# Side-chain changes in a nanobody directed at tetratricopeptide repeat protein 32

The target is tetratricopeptide repeat protein 32 from Neognathae.

Target sequence: MQREAAAGGTTELLAAAHAQFAARQFAEAEELYSRFIAGSAGTDRDLATALNNRGQIKYLRVDFDAAMEDYTAAIQSQPAFEVPYYNRGLVLYRYGVWRLSLMGLQLGTG

Starting nanobody (VHH), numbered sequentially along the chain: EVQLVESGGGVVQPGGSLRLSCVASRIIFGLLIMAWYRQTPGNQRDWLATIDSRGTTYYADSVKGRFTVSRDNAKNTVYLQMNSLRPEDTALYYCRDKVRNYWGQGTLVTVSS

Folding the sequences together gives this model.
């Protein structure tokens, strides 16, 4: 019944994070997702969604190691949630293309 | 099987300090997001602090400035340094792997004169 203050506002905090993400306010969205992830007692699906979306923000700024951590955590939290598997694949693909470009090889985009 | 074991609890006077430890069994992908909670009889567990794999920390307002969470990845251990303890900090303290939703059995902290 009585939840942590941050967890008690789980729907509101997550909704605010989603709104900032949709508005392309990535720094604000990331902070709100981080607060939700840290203190939230929301559903496992909500946790996985927040991790995935924060990973996407990190991916957009080319912080691939940090994005991979968030996607992996989303997968561990909800293994049946498909989106972070796809997103993790994109990171691995971009790492592969980047490394092969350094070696003088070309790969098609996927 | 993943196990979390808390230790370091005990009896301390108001104003004192304690350092709690949470040692994790081997887990896949390491310790990603670890948190500390506490619980008094008849109440829900209260979130206190969280630390992610990169060392970023978050605190509940009730403990900010007095408690510090930290980690030692080589030992799969997370710590909670508790300073300026008050009688209302008396509780059973738990660590939690937030990603895999595992809880330890807790370590008791009693703050009394």
């Amino acid at each position: 019944m009585q939840r942590e203050a941050a967890a008690g506002g789980t729907t509101e905090l997550l909704a605010a994070a989603h709104a900032q993400f949709a508005a392309r306010q990535f720094a604000e969205a990331e902070e709100l997702y981080s607060r939700f992830i840290a203190g939230s007692a929301g559903t496992d699906r909500d946790l996985a969604t927040a991790l995935n979306n924060r990973g996407q923000i990190k991916y957009l700024r080319v912080d691939f190691d940090a994005a991979m951590e968030d996607y992996t955590a989303a997968i561990q939290s909800q293994p049946a949630f498909e989106v972070p598997y796809y997103n993790r694949g994109l990171v691995l693909y971009r790492y592969g293309v980047w490394r092969l470009s350094l070696m003088g090889l070309q790969l098609g985009t996927g | 099987e993943v196990q979390l074991v808390e230790s370091g609890g005990g009896v301390v006077q108001p104003g004192g300090s304690l350092r709690l430890s949470c040692v994790a069994s081997r887990i896949i992908f390491g310790l990603l997001i670890m948190a500390w909670y506490r619980q008094t009889p008849g109440n829900q567990r209260d979130w206190l602090a969280t630390i992610d794999s990169r060392g970023t920390t978050y605190y509940a307002d009730s403990v900010k400035g007095r408690f510090t969470v930290s980690r030692d990845n080589a030992k799969n251990t997370v710590y909670l340094q508790m300073n300026s303890l008050r009688p209302e900090d008396t509780a059973l303290y738990y660590c939690r792997d937030k990603v895999r939703n595992y809880w330890g059995q807790g370590t008791l902290v009693t703050v009394s004169s």

All structures, and every judgement that a change strengthens, weakens or maintains binding, are computed rather than measured.

1. Adding G30→P + V99→A to the starting nanobody should make binding tighter. In CDR3, V99 rests against the target's helical residues A73, Q76 and S77. Alanine keeps the first two contacts and forms a main-chain hydrogen bond with the S77 backbone, while binder R100 reaches Q76. A smaller side chain may let the backbones approach, although a contribution from position 30 in CDR1, which has no stable contact in either form, cannot be excluded. This mutant becomes the parent, the design on which further changes are made.

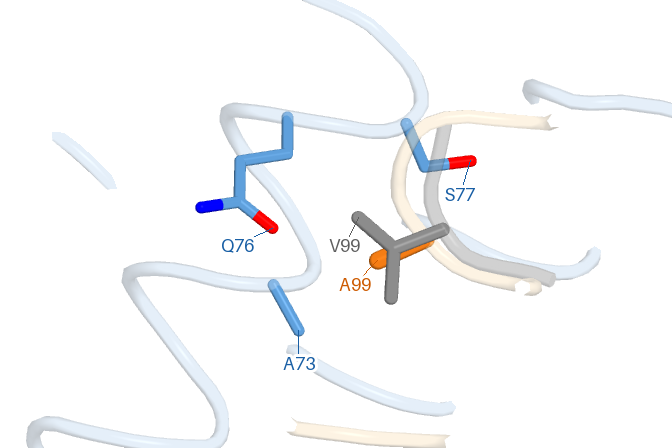
V99→A beside target A73, Q76 and S77, with the old side chain gray, the new one orange and target residues blue. Only one of the repeated predictions is pictured each time, with dashes for its possible hydrogen bonds; the text follows the consensus of the predictions, so the two can differ.

2. By the model's reckoning, the I33→Y + Y58→L mutant is a far weaker binder than the parent. In the parent, I33 of CDR1 touches target L51, and Y58 of CDR2 lies against target S34 and A38. The mutant cannot be placed reliably, so its contacts offer no explanation. Crowding at 33 and loss of the flat ring at 58 are both plausible.

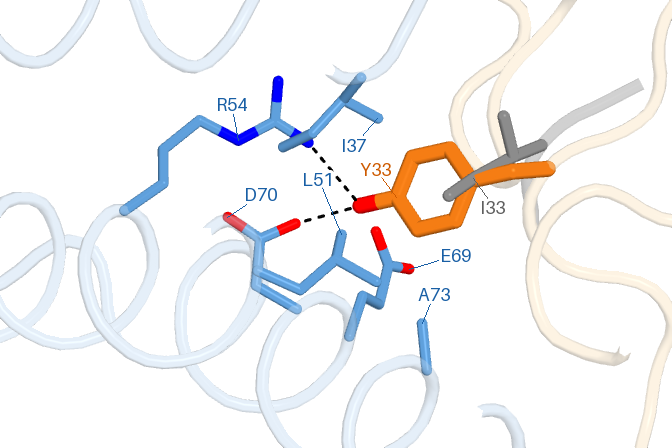
I33→Y with target I37, L51, E69 and A73.

3. Per the model, F29→G + A99→P probably enhances recognition of the target. Glycine removes a glancing contact between CDR1 and target Q76. Proline retains alanine's packing against target A73 and Q76 and its backbone bond to S77, while binder I33 leaves target L51. These contacts do not explain the gain; proline may stiffen CDR3 in a suitable shape, or glycine may relax CDR1. Both changes pass into the new parent.

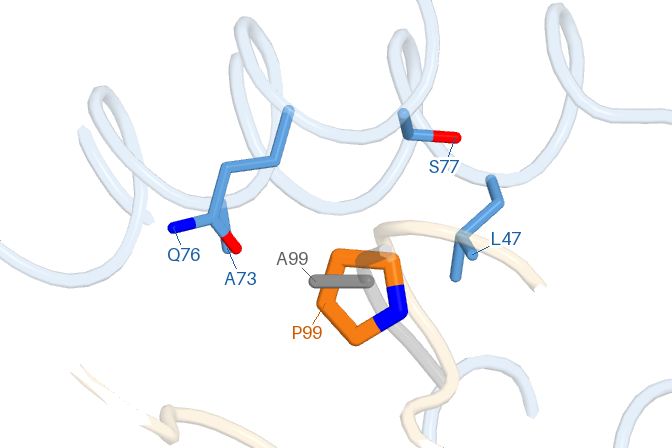
A99→P with target L47, A73, Q76 and S77.

4. Here K98→I + P99→L sharply lowers predicted binding. The parent's K98 donates hydrogen bonds to the target backbone at I37, A38 and S40, and its P99 sits against the helix bearing A73. Isoleucine has no side-chain donor, and leucine may be too long for the proline's site. Both ideas remain conjecture, since no dependable arrangement of the complex emerges.

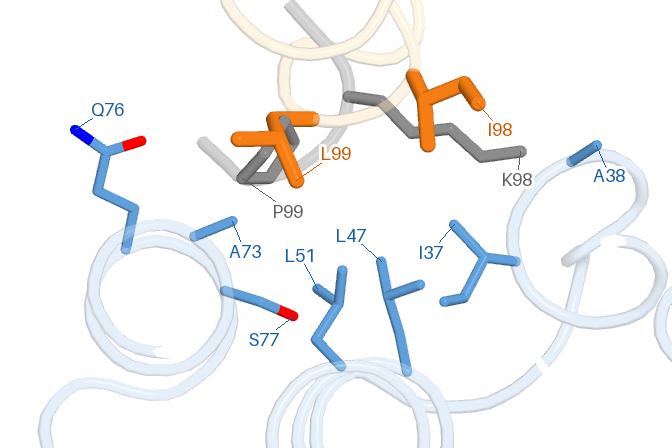
K98→I + P99→L with target I37, A38, A73, Q76 and S77.

5. If K98→I + P99→V is tested, it should come out far behind the parent. I98 trades lysine's hydrogen bonds for nonpolar contact with target L47, and V99 meets target S77 without bonding to its backbone. The nanobody shifts: its R96 bonds to the target backbone at S40, but L32 loses target E69 and T72, and R100 loses Q76. The result is consistent with mutant 1, where removing this valine accompanies an improvement.

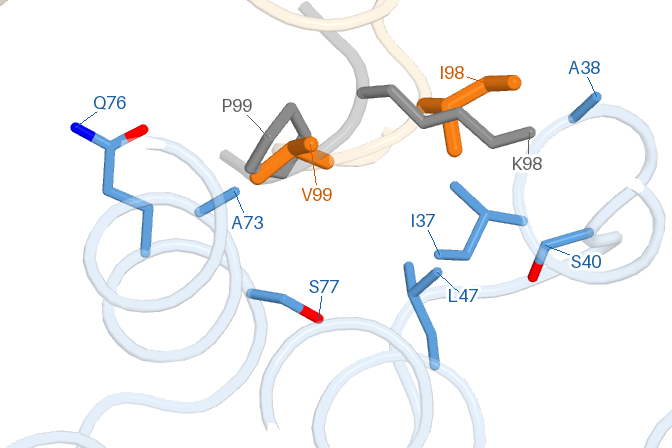
K98→I + P99→V with target S40, L47, A73, Q76 and S77.

6. Introducing Y58→F + R100→H should make little difference to binding. Phenylalanine covers target S34 and A38 as tyrosine does, histidine takes over arginine's contact with target Q76, and binder I33 regains target L51. Neither the hydroxyl at 58 nor the guanidinium at 100 appears essential. With no clear gain, the parent is retained.

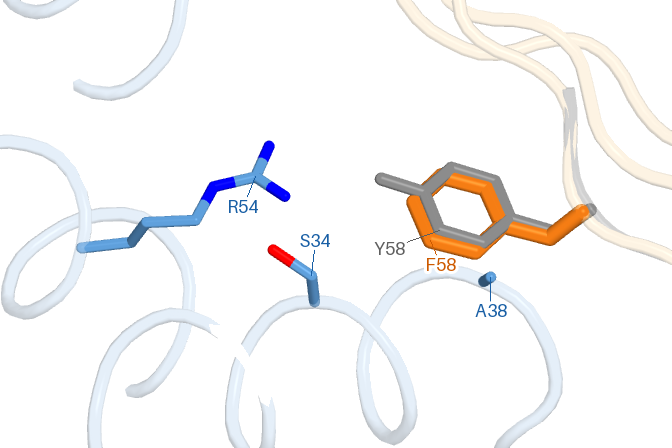
Y58→F with target S34 and A38.

7. The model rates R54→S + P99→L a much weaker binder than the parent. In CDR2, R54 leans on target A66 and forms a salt bridge with E69, and the short, neutral serine does neither. L99 keeps only target A73, while binder L32 parts from E69 and T72, and R100 from Q76. Two regions suffer together, so the cost of the salt bridge alone is unknown.

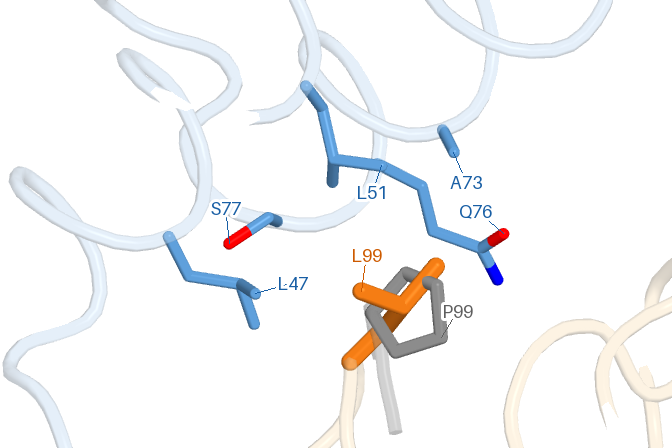
P99→L with target L47, L51, A73, Q76 and S77.

8. According to the model, R96→Q + K98→T probably leaves recognition intact. Q96 gives up a marginal contact with target S40, and T98 merely grazes target I37 and L47 in place of lysine's hydrogen bonds. Binder P99 also loses target Q76, but framework Y37 gains a bond to the S40 backbone, which may compensate. The lysine thus seems replaceable in this setting, although neither change is kept.

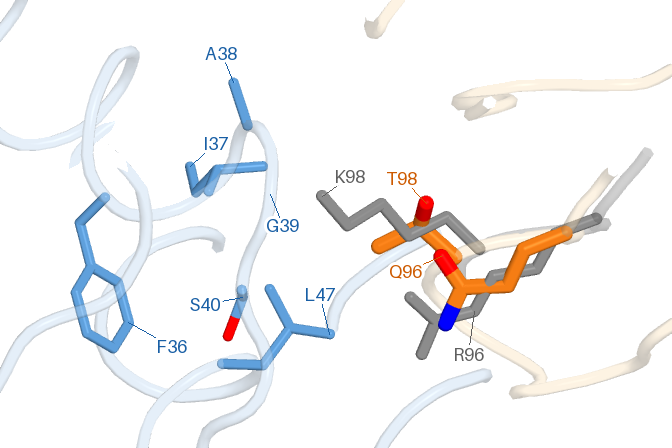
R96→Q + K98→T with target I37, A38, S40 and L47.

9. Here Y58→M + P99→V greatly reduces computed binding. Methionine preserves the contacts with target S34 and A38 and adds R35. Valine, as in mutant 5, lacks the backbone bond to target S77, and again binder L32 loses E69 and T72 and R100 loses Q76. The recurrence of these losses with a different accompanying change points to the branched valine, without clearing methionine.

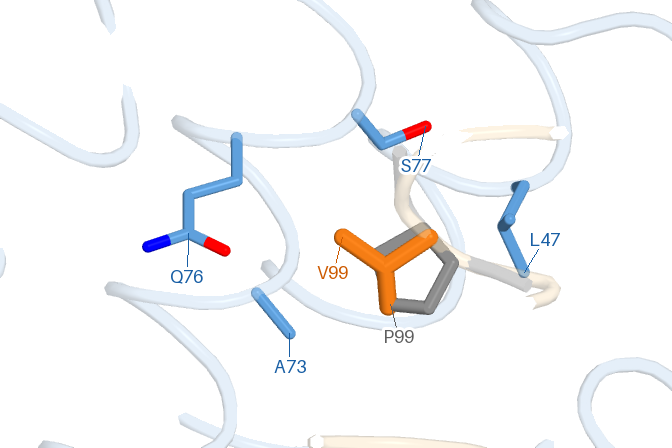
P99→V with target L47, A73, Q76 and S77.

10. On testing, L32→R + P99→L should fall well behind the parent. In CDR1, L32 spans target E69, T72 and A73, whereas arginine offers a hydrogen bond to Q76 instead. L99 still touches target A73 and Q76 but forfeits the S77 bond, and binder R100 leaves Q76. The new polar contact apparently cannot repay the losses along this helix.

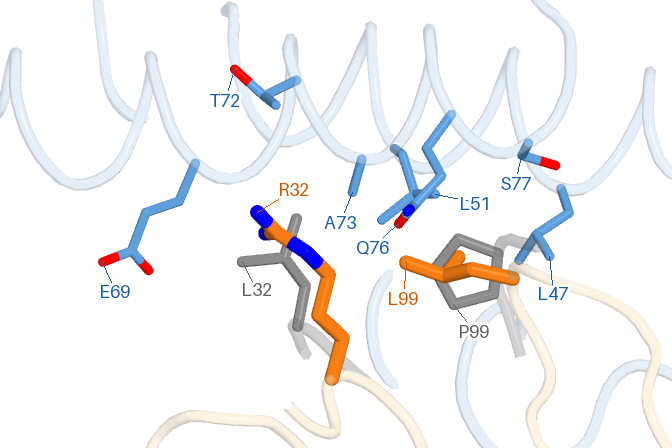
L32→R + P99→L with target E69, T72, A73, Q76 and S77.

11. Adding T50→I + K98→R to the parent should make binding much weaker. T50 in CDR2 both touches target A38 and hydrogen-bonds to its backbone; isoleucine contacts I37 and A38 but has no hydroxyl to donate. R98 lies against target L47 without reproducing lysine's bonds, and binder L32 exchanges E69 for Q76. Since mutant 8 tolerates losing the lysine, the damage may come from position 50, from arginine's bulk, or from removing both sets of bonds at once.

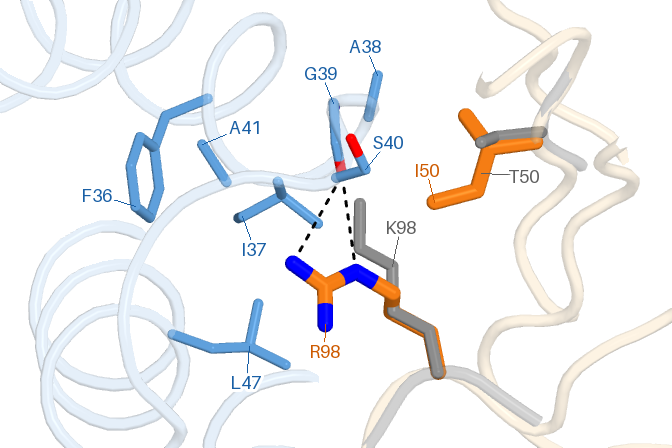
T50→I + K98→R with target I37, A38, S40 and L47.

12. By the model's estimate, the T50→L + R100→H mutant is a weaker binder than the parent. Leucine stays against target A38 but loses the hydrogen bond, and extra packing elsewhere, on target L47, L51 and E69, does not make up the difference. H100 keeps target Q76 and is tolerated in mutant 6, so replacement of the small, polar threonine is the likelier cause.

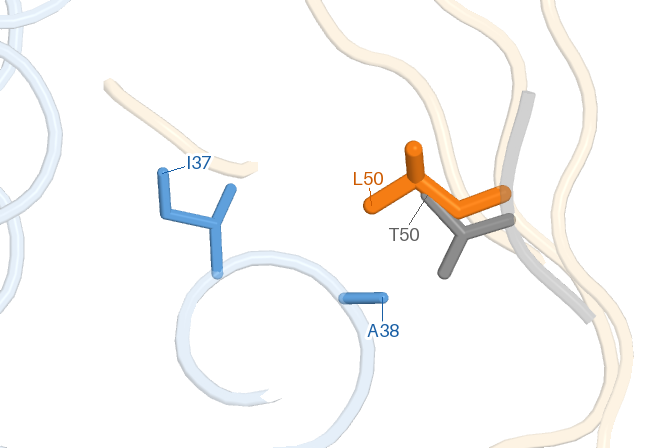
T50→L with target I37 and A38.

13. Per the model, P30→S + L32→Y probably preserves recognition of the target. Serine drops proline's faint contact with target Q76. Tyrosine keeps target E69 and A73, gives up T72 and hydrogen-bonds to D70. As the nanobody repositions, its Y58 gains target R35, its S53 loses a hydrogen bond to E69, and its P99 leaves Q76. Gains and losses seem to cancel, and the parent stands.

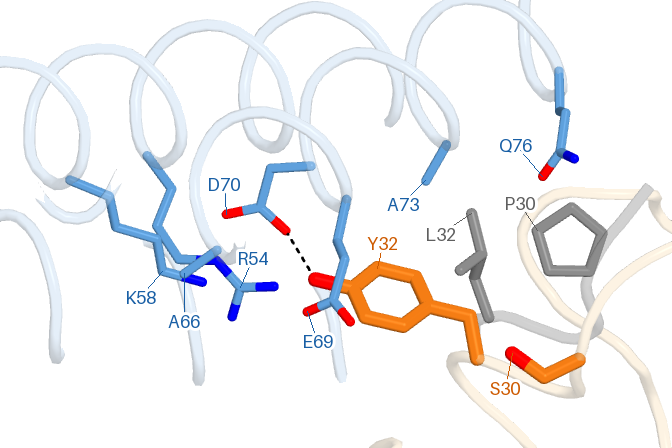
P30→S + L32→Y with target E69, D70, A73 and Q76.

14. Here S53→N + R54→W lowers predicted binding. Both new CDR2 residues hydrogen-bond to target E69, and tryptophan spreads across D65, A66 and E69. However, arginine's salt bridge disappears, as does the backbone bond from binder P99 to target S77. A broad neutral ring may suit this acidic patch less well than a positive charge, though the asparagine could also contribute.

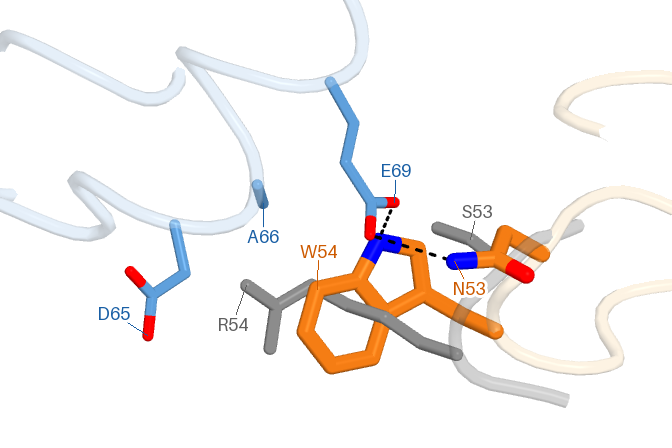
S53→N + R54→W with target D65, A66 and E69.

15. If K98→L + P99→H is tested, it is expected to trail the parent by a wide margin. Leucine cannot supply lysine's hydrogen bonds to target I37, A38 and S40, and histidine brings a larger ring to the place where proline meets A73 and Q76. Crowding is a reasonable guess, but the mutant yields no trustworthy bound structure against which to check it.

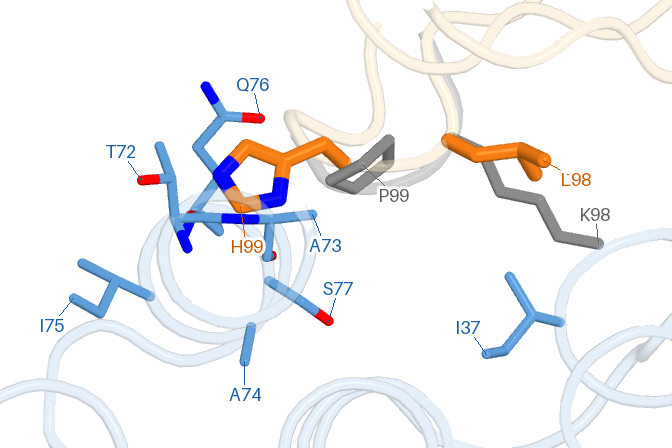
K98→L + P99→H superimposed on the parent's pose, with target I37, A73, Q76 and S77.

16. Introducing L32→F + K98→S should leave binding about the same. Phenylalanine keeps leucine's contacts with target E69, T72 and A73 and extends to Q76, while serine loses lysine's bonds and only brushes target L47. The nanobody moves, its R96 bonding to the target backbone at S40 and its P99 losing the bond to S77. Broader packing may offset these losses, and the S77 bond alone seems insufficient to explain the preferences at 99. The changes are not carried forward.

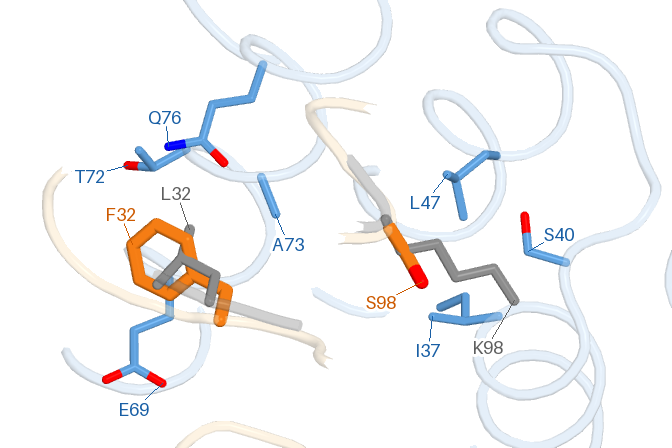
L32→F + K98→S with target S40, L47, E69, T72, A73 and Q76.

17. The model reckons the P99→Y + R100→H mutant a far poorer binder than the parent. Both original residues touch target Q76, but the mutant's placement is too uncertain for new contacts to be assigned. Because H100 is tolerated in mutant 6, suspicion falls on tyrosine, which is probably too large to lie against the target helix as proline does.

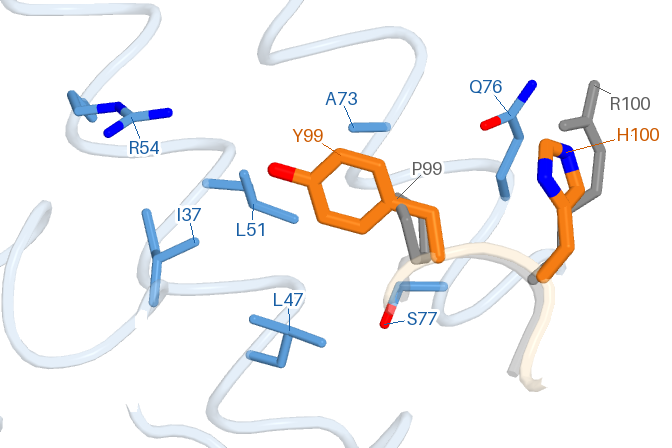
P99→Y + R100→H with target L47, L51, A73, Q76 and S77.

18. In the model, K98→E + P99→Y probably impairs recognition severely. Glutamate puts a negative charge where lysine bonds to backbone oxygens of target I37, A38 and S40, and tyrosine again adds bulk at the position facing A73, Q76 and S77. Repulsion and crowding are both possible, but no credible complex is available to distinguish them.

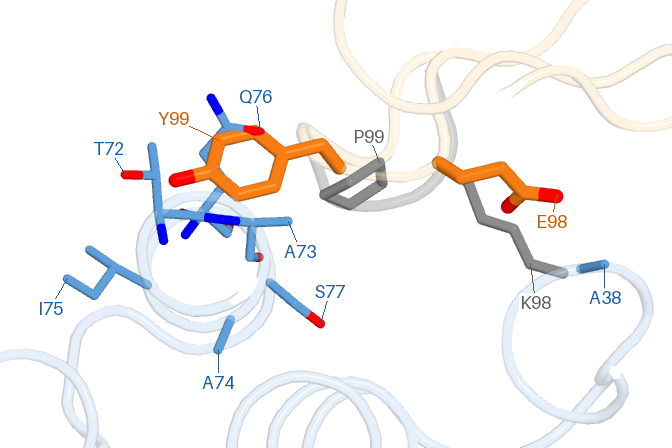
K98→E + P99→Y superimposed on the parent's pose, with target A38, A73, Q76 and S77.

The best design overall is mutant 3, which differs from the start by F29→G + G30→P + V99→P. It is predicted to bind far better than the starting nanobody, and its interface is modelled with moderate confidence.

Final sequence: EVQLVESGGGVVQPGGSLRLSCVASRIIGPLLIMAWYRQTPGNQRDWLATIDSRGTTYYADSVKGRFTVSRDNAKNTVYLQMNSLRPEDTALYYCRDKPRNYWGQGTLVTVSS

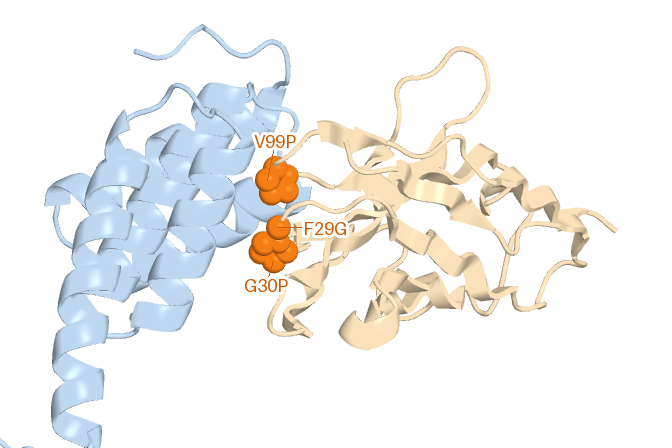
The final complex, with the target pale blue, the binder pale orange and side chains that differ from the start as orange spheres.

Taken together, the predictions favor a compact residue at binder position 99, proline in the best design or else alanine, close against target A73, Q76 and S77. Along the same helix, they favor leucine or an aromatic ring at 32, and S53 with a positively charged R54 facing target E69. Either arginine or histidine serves at 100. Around target A38, the preferred binder combines framework W47, which packs there and bonds to the backbone but is never varied, with a small hydrogen-bond donor at 50 and an aromatic ring at 58. Lysine at 98 bonds to the same stretch of backbone, although small hydroxyl-bearing residues are accommodated in the combinations examined.

Because every mutant carries two changes, these assignments are inferences. The clearest substitutions to avoid are valine, leucine, histidine and tyrosine at 99. More tentatively, the predictions disfavor aliphatic replacements at 50 and 58, loss of the charge at 54, arginine at 32, tyrosine at 33, and isoleucine, leucine, arginine or glutamate at 98.